The target is an LpdD-like chaperone-like domain-containing protein from Ligilactobacillus.

Target sequence: MEQREFSVTLADYTITLTALQLGRDLFVSITGGDVPHIGTLTSYAKEGVLSLQQFPSHSGRVHKDNVLAERVLTTIKPYLQGNCVLTAGVHVDGITKEQIQASFTMVDQLAEKLAQWLKTEQIMTPLPQYKKS

Starting antibody Fv, each chain numbered sequentially: VH: EVQLQESGPSLVKPSQTLSLTCSVTGDSVTGDFWSWIRKFPGNKLEYMGYIMLFGGTDYHPSLKSRISITRDTSKNQYYLQLNSVTTEDTATYYCARWPFDYWGQGTSVTVSS VL: DIVLTQSPATLSVTPGDSVSLSCRASQSIGDSLHWYQQKSHESPRLLIKYASNLMSGIPSRFSGSGSGTDFTLSINSVETEDFGMYFCQQTFLQIPTFGGGTKLEIK

Predicted structure:
């Protein structure tokens, strides 16, 4: 079971992406700021089925937690071999406009790091060739 | 692989709404983020906005009051509406996969009386 | 808003010359800078993403460098198919912006 953690710091806070390979499937956690949590759940299934669950947030806004997961998913989707579940929960007390913008930059950088790791796994584990009987 | 094709009117009168369609093949309109970008006379490019996996949108701040990006998953198409156009909206309009790959050929739109 | 300033506006060269195109950002954007080529009557083509990552299928004579505010696209030994417009794009902000472009033309 392979696991990786990536972190990026910008605008005085850090976002951390943790990825866990479960066979062909991938679990991704995106957390950061003052109070890491699970704000949203995004799922990608075989045949392109997508779903989103937003959990209650009382900080006055969802700081686009699902948008962070959506950006990661679009970057890594070409390298997924199975299902992918992403959680996102980034919270900064009194978040500034610069910090909101930085979250997209940080998540895009984390997504590229994750994509590179998945490419390596793809090369090490060739696609199975299915024989007709 | 992924192909995008713009369609819509080439001439729109001032104060009217510009409506453009992007037809997507080789990828799902719900599977990625999809953008509208325009190129003004003089070769200036402007990223107008994009639609995300679950239908959320982000727009260029200068366009927020008059832009709408929507989609139809059954047709695998997404759309631009730009309200209250002026001659300054004359441009070549591109659909593209967000943020930087797979562009359509572009469609030229003139806003003129 | 992040302004990207490209220079020179026009660069006239002979095939075989090596050239460098500049893109300067009004604030630090890390490596979130991308380069496009647009030939006449064509849509833009992505050459380089994240300052230095050459896209698949782009000739190795293209390279990119820089970080922060100063970025360079280099073309070693320009070929006749390389003439056209070159744009930089930042994706540091939620809505990307483009530079004004550099026209690479035959001398």
């Amino acid at each position: 079971m392979e696991q990786r953690e990536f972190s990026v710091t910008l605008a005085d806070y850090t976002i951390t992406l943790t990825a866990l390979q479960l066979g062909r499937d991938l679990f991704v956690s995106i957390t950061g700021g003052d109070v890491p949590h699970i704000g949203t759940l995004t799922s990608y299934a075989k045949e392109g089925v997508l779903s989103l669950q937003q959990f209650p947030s009382h900080s006055g806004r969802v700081h686009k937690d699902n948008v962070l997961a959506e950006r990661v998913l679009t970057t890594i989707k070409p390298y997924l071999q199975g299902n992918c579940v992403l959680t996102a929960g980034v919270h900064v007390d009194g978040i500034t406009k610069e910090q909101i913008q930085a979250s997209f930059t940080m998540v895009d950088q984390l997504a590229e790091k994750l994509a590179q790791w998945l490419k390596t796994e793809q090369i090490m584990t060739p696609l199975p060739q299915y024989k007709k009987s | 692989e992924v192909q995008l094709q713009e369609s819509g009117p080439s001439l729109v009168k001032p104060s009217q709404t510009l409506s453009l369609t992007c037809s997507v093949t080789g990828d799902s309109v719900t599977g990625d983020f999809w953008s509208w970008i325009r190129k003004f006379p003089g070769n200036k490019l402007e990223y107008m906005g994009y639609i995300m996996l679950f239908g959320g949108t982000d727009y260029h701040p200068s366009l927020k009051s008059r832009i709408s990006i929507t989609r139809d998953t059954s047709k695998n198409q997404y759309y631009l509406q730009l309200n209250s156009v002026t001659t300054e909206d004359t441009a070549t309009y591109y659909c593209a996969r967000w943020p930087f790959d797979y562009w359509g050929q572009g469609t030229s739109v003139t806003v003129s009386s | 808003d992040i302004v990207l300033t490209q220079s020179p506006a026009t660069l006239s060269v002979t095939p075989g010359d090596s050239v460098s195109l500049s893109c300067r950002a009004s604030q630090s954007i890390g490596d979130s800078l991308h380069w496009y080529q647009q030939k006449s009557h064509e849509s833009p083509r992505l050459l380089i993403k994240y300052a230095s990552n050459l896209m698949s299928g782009i000739p190795s004579r293209f390279s990119g460098s820089g970080s922060g505010t100063d970025f360079t696209l280099s073309i070693n030994s320009v070929e006749t198919e390389d003439f056209g417009m070159y744009f930089c794009q930042q994706t540091f902000l939620q809505i990307p912006t483009f530079g004004g472009g550099t026209k690479l033309e035959i001398k």

All structures and outcomes here are computed predictions, untested by experiment.

The first candidate combines H:Tyr50Ile, L:Phe92Val and L:Leu93Arg, and ranks worse than the start. (H: and L: mark the antibody's heavy and light chains; unprefixed residues are the target's.) In CDR-H2, isoleucine lacks a hydroxyl and loses the tyrosine's hydrogen bond to Arg71. In CDR-L3, the smaller valine holds Thr105 but no longer reaches Leu10, while arginine rests against Gln101 as leucine did. Either lost contact could explain the drop.

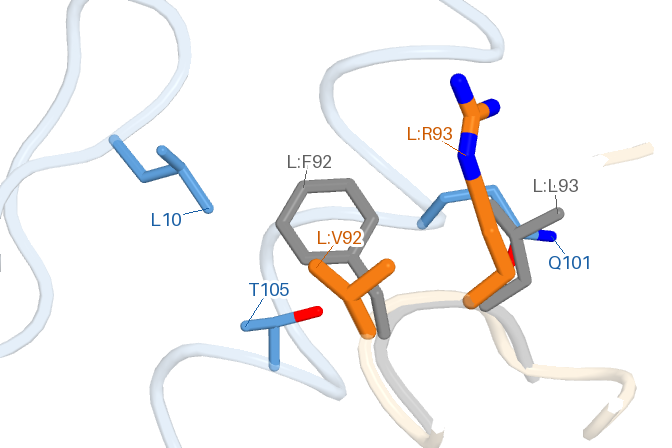
L:Phe92Val and L:Leu93Arg near Leu10, Gln101 and Thr105, with old side chains gray, new ones orange and target residues blue. Dashes in these pictures mark polar contacts in a single prediction; only those that persist from model to model count as bonds in the text.

With H:Thr30Leu, H:Phe54Tyr and H:Trp98Tyr, the design ranks far worse and has no reliable binding pose. H:Thr30 in CDR-H1 only grazes Leu50, but H:Phe54 in CDR-H2 lies against Thr42, Leu50, Ser51, Leu52 and Glu70, and H:Trp98 in CDR-H3 covers Arg71. The aromatic swaps are the likelier culprits, though neither is isolated.

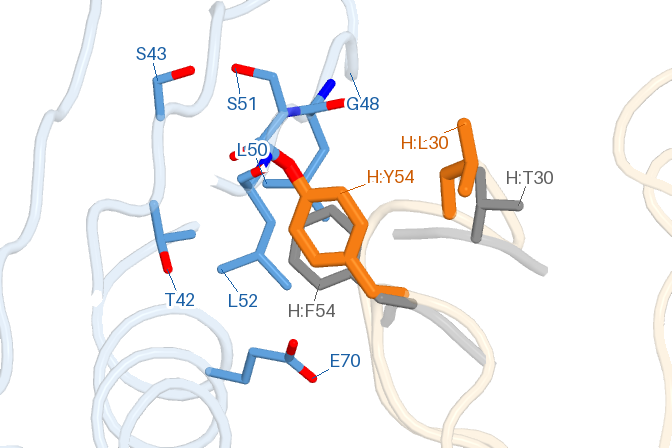
H:Phe54Tyr and H:Thr30Leu beside Thr42, Leu50, Leu52 and Glu70.

H:Phe54His alone also ranks far worse, leaving the pose uncertain. Histidine is smaller and more polar than phenylalanine, so it probably makes a poor partner for Leu50 and Leu52.

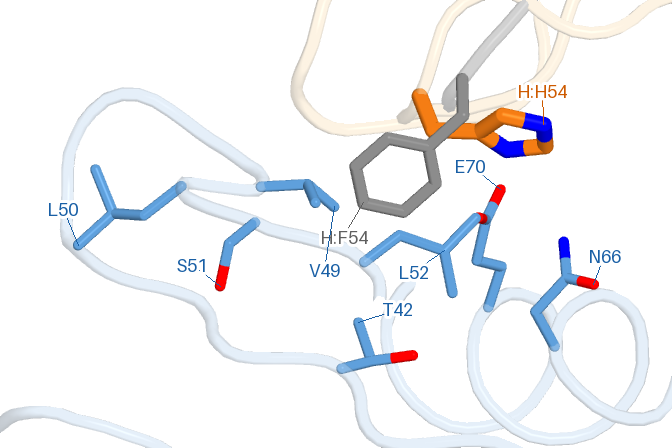
H:Phe54His among Thr42, Leu50, Ser51, Leu52 and Glu70.

The combination of H:Phe54Tyr, L:Ser32Lys and L:Phe92Tyr ranks far worse. Again no dependable pose emerges. Lysine replaces a CDR-L1 serine that just brushes Thr105, and both phenylalanines gain a hydroxyl, which is costly to bury without a partner. H:Tyr54 has now accompanied two lost poses, making it a suspect.

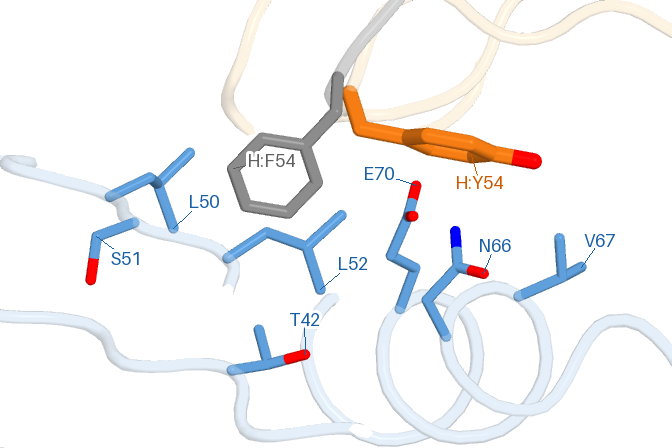
H:Phe54Tyr, overlaid on the earlier pose, near Thr42, Leu50, Leu52 and Glu70.

H:Trp98Glu ranks far worse, and the complex cannot be placed with confidence. A negative charge might seem a natural match for Arg71, but the arginine appears to need the broad face of the tryptophan ring. Nearby Asp108 may also repel glutamate.

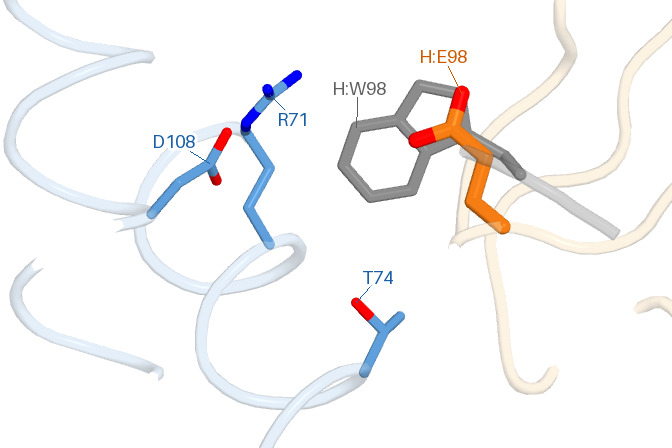
H:Trp98Glu, overlaid on the earlier pose, with Arg71, Thr74 and Asp108.

H:Thr30Ser ranks better and becomes the best design so far. Serine grazes Leu50 just as threonine does, so direct contact does not explain the gain. Removing the methyl may let CDR-H1 settle differently: H:Asp32 gains a hydrogen bond to Thr74, while H:Leu53 stops touching that residue.

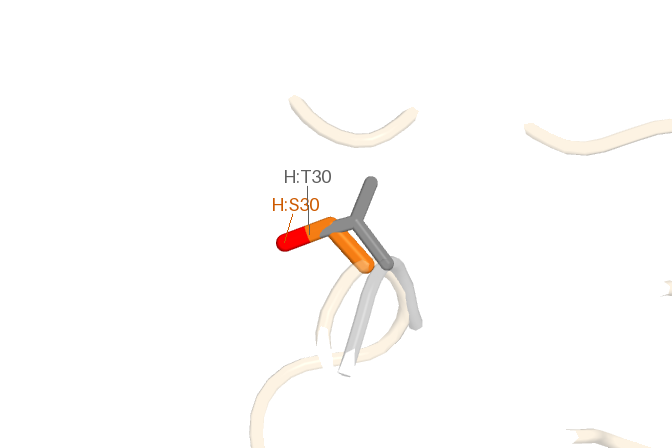
H:Thr30Ser, with no target residue near enough to draw.

Adding H:Phe33Tyr gives a candidate that ranks far worse, with no trustworthy pose. This CDR-H1 phenylalanine fits against Glu70, Arg71 and Thr74 on a target helix. The site may have no room for even one added hydroxyl.

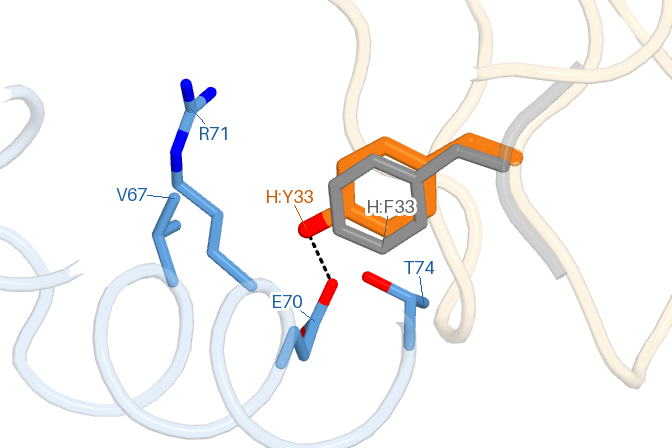
H:Phe33Tyr against Val67, Glu70, Arg71 and Thr74.

Together, H:Asp58Ala and H:Pro99Arg rank better, and both are carried forward. Alanine gives up a marginal CDR-H2 contact with Arg71. In CDR-H3, where proline makes no steady contact, the long arginine donates a hydrogen bond to the backbone of Thr74. H:Leu53 returns to Thr74, while H:Asp32 loses its hydrogen bond there and its salt bridge to Lys77. The arginine's reach is a plausible benefit, but alanine may contribute too.

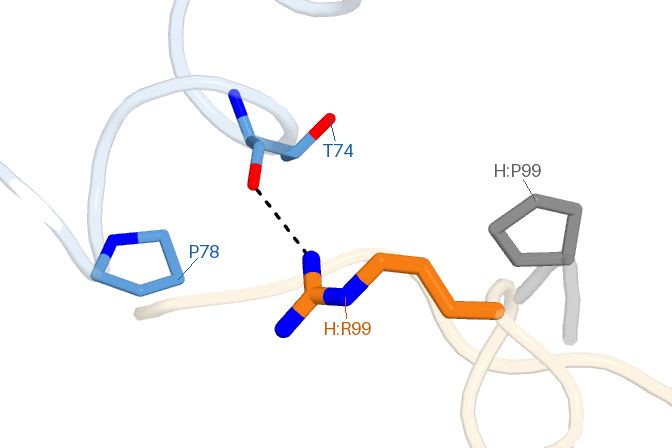
H:Pro99Arg beside Thr74 and Pro78.

H:Asp32Glu ranks about the same and is not kept. The aspartate now only skims Thr74 and Lys77, and the longer glutamate restores the salt bridge to Lys77. An exposed ion pair competes with water, which may be why it adds so little.

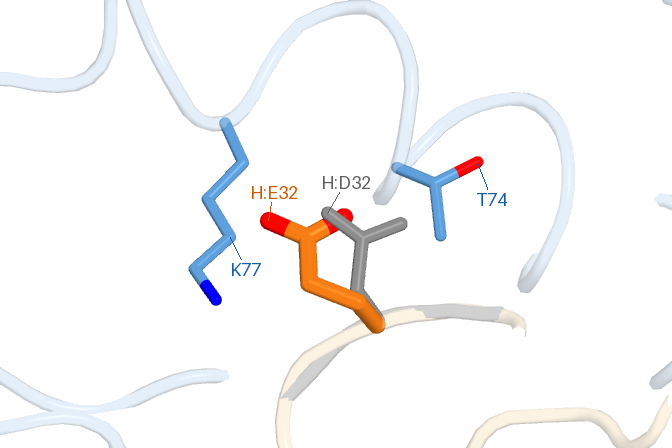
H:Asp32Glu near Thr74 and Lys77.

The pair L:Gly30Asp and L:Gln94Leu ranks worse. Aspartate gives CDR-L1 a new hydrogen bond to Gln109. Leucine in CDR-L3 keeps the glutamine's contact with Phe104 and adds a backbone hydrogen bond to Gln101. Elsewhere, framework L:Lys49 regains a salt bridge to Glu112, and L:Phe92 regains Leu10. These gains leave the decline unexplained.

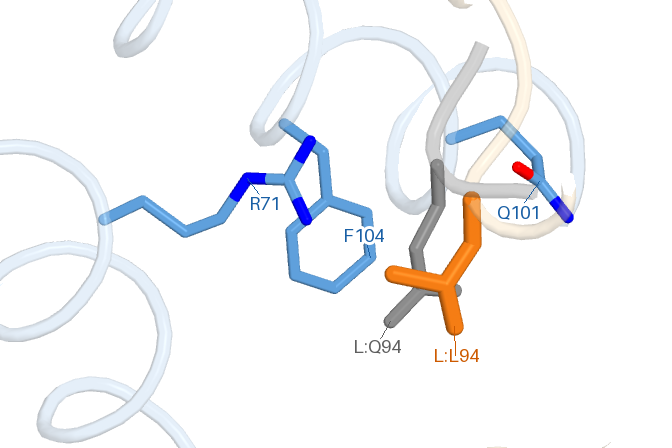
L:Gln94Leu with Arg71, Gln101 and Phe104.

When L:Leu93Gly joins L:Gly30Asp and L:Gln94Leu, the candidate ranks level with the best design so far and is set aside. Position 93 trades side-chain contact with Gln101 for backbone hydrogen bonds to Arg71 and Thr105, while L:Phe92 loses its own bond to Thr105. Glycine is the only difference from the previous candidate, so it accounts for the recovery, perhaps by letting the backbone approach more closely.

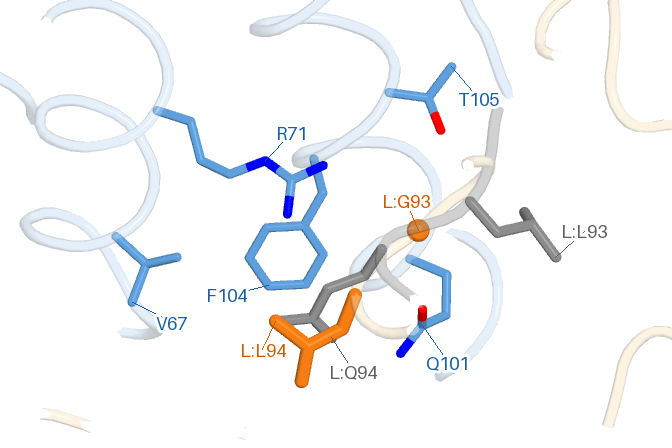
L:Gln94Leu and L:Leu93Gly near Arg71, Gln101, Phe104 and Thr105.

A candidate carrying H:Arg99Tyr and L:Leu93Met ranks worse. Tyrosine touches and hydrogen bonds to both Thr74 and Thr75, while methionine meets Gln101 as leucine does. The contacts offer no clear cause, although the positive charge at H:99 is gone.

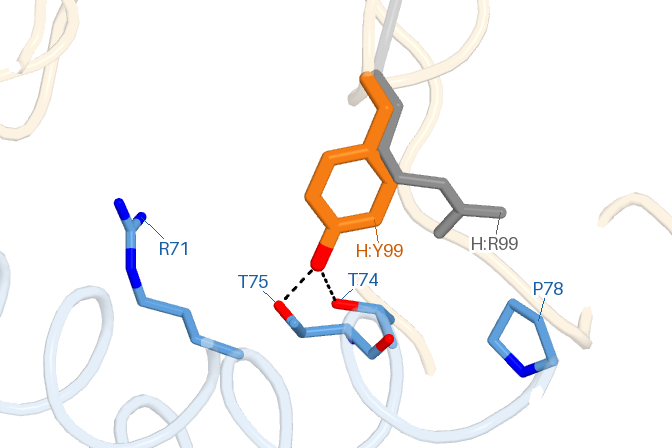
H:Arg99Tyr with Arg71, Thr74, Thr75 and Pro78.

H:Phe54Met, L:Phe92Thr and L:Leu93Val together rank far worse. Methionine covers most of the phenylalanine's site and adds a backbone hydrogen bond to Glu70, but misses Thr42. Threonine keeps only the backbone bond to Thr105, and valine still touches Gln101. Losing two rings probably leaves the surfaces less well filled.

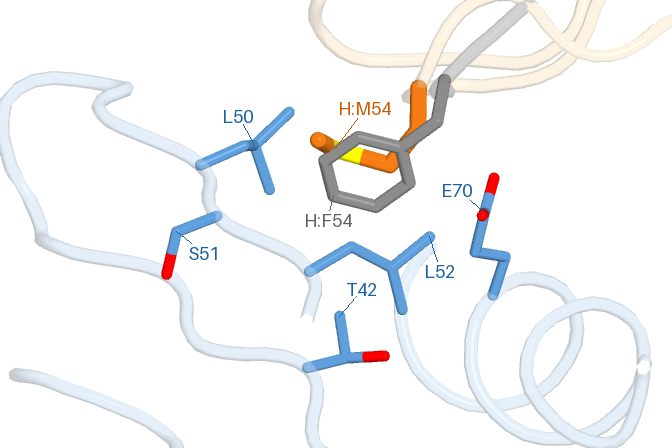
H:Phe54Met among Thr42, Leu50, Ser51, Leu52 and Glu70.

With H:Phe33Leu, H:Phe54Thr and L:Phe92Met, the ranking is again far worse. Leucine loses Arg71, threonine loses Thr42 and Ser51, and H:Leu53 leaves Thr74, though methionine preserves the Thr105 contacts. New hydrogen bonds to Glu70 and Thr74, and salt bridges from H:Asp27 and H:Asp32 to Lys77, apparently cannot replace aromatic packing.

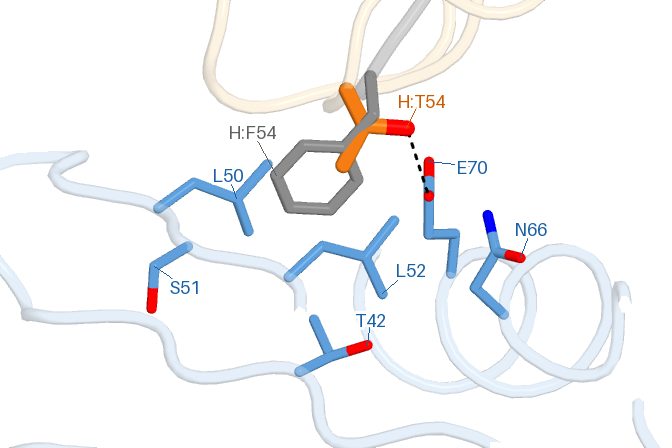
H:Phe54Thr near Thr42, Leu50, Leu52 and Glu70.

H:Arg99Leu on its own ranks worse. Leucine cannot donate a side-chain hydrogen bond and only brushes Thr74 and Thr75, while neighboring H:Trp98 loses Arg71. Together with the tyrosine result, this suggests a preference for a long, positively charged side chain.

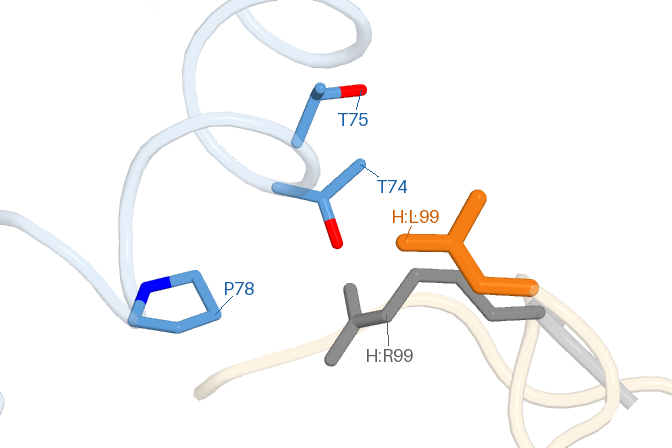
H:Arg99Leu beside Thr74, Thr75 and Pro78.

Combining H:Gly31Thr, H:Asp32Glu and L:Leu93Gly ranks better, giving a new best design so far. In CDR-H1, threonine keeps the backbone hydrogen bond to Lys77, adds another through its side chain and touches Gly48. Glutamate lies along Lys77 and forms a salt bridge. L:Gly93 again bonds to Arg71 and Thr105, at the expense of L:Phe92's bond to Thr105. Earlier, glutamate alone was neutral and glycine helped in another background, but their shares and threonine's cannot be separated here.

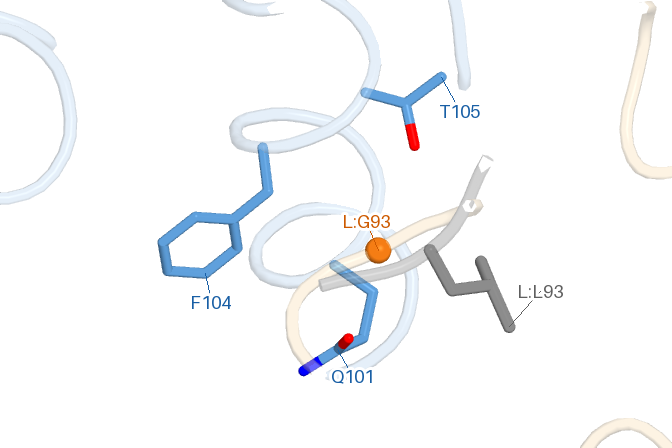
L:Leu93Gly near Gln101, Phe104 and Thr105.

H:Arg99Lys with L:Tyr50Phe leaves the ranking essentially unchanged, and neither is kept. By now the arginine only skims Thr74 and Pro78, and lysine keeps the charge and a light touch on Thr74. In CDR-L2, either ring rests against Glu112, so the hydroxyl seems dispensable.

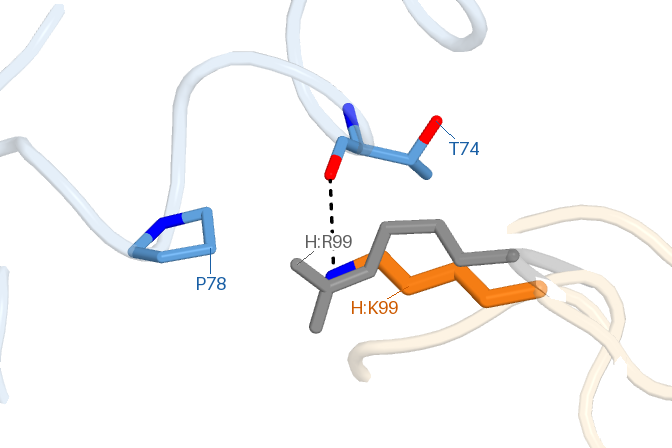
H:Arg99Lys beside Thr74 and Pro78.

The best design overall carries H:Thr30Ser, H:Gly31Thr, H:Asp32Glu, H:Asp58Ala, H:Pro99Arg and L:Leu93Gly. It ranks far better than the start, with a confidently predicted interface.

Final sequence: VH: EVQLQESGPSLVKPSQTLSLTCSVTGDSVSTEFWSWIRKFPGNKLEYMGYIMLFGGTAYHPSLKSRISITRDTSKNQYYLQLNSVTTEDTATYYCARWRFDYWGQGTSVTVSS VL: DIVLTQSPATLSVTPGDSVSLSCRASQSIGDSLHWYQQKSHESPRLLIKYASNLMSGIPSRFSGSGSGTDFTLSINSVETEDFGMYFCQQTFGQIPTFGGGTKLEIK

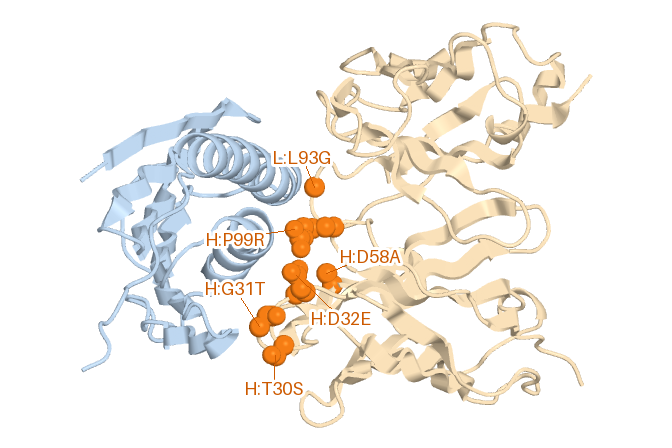
The final complex, with the target pale blue, the antibody pale orange and side chains that differ from the start as orange spheres.

Against this target, the predictions favor an aromatic core: phenylalanine at H:54 on the patch around Leu50 and Leu52, phenylalanine at H:33 against Glu70, Arg71 and Thr74, and tryptophan at H:98 over Arg71. H:Met52 and H:Leu53 add nonpolar packing along the same helix. H:Tyr50, bonded to Arg71, and L:Phe92, against Leu10 and Thr105, also look worth keeping, though they change only alongside other mutations.

Around that core, the predictions favor serine at H:30, threonine and glutamate together at H:31 and H:32 facing Lys77, arginine or possibly lysine at H:99, and glycine at L:93, whose backbone meets Arg71 and Thr105. They disfavor shrinking the core rings or making them more polar, putting leucine at H:99, and trading close packing for extra hydrogen bonds or salt bridges.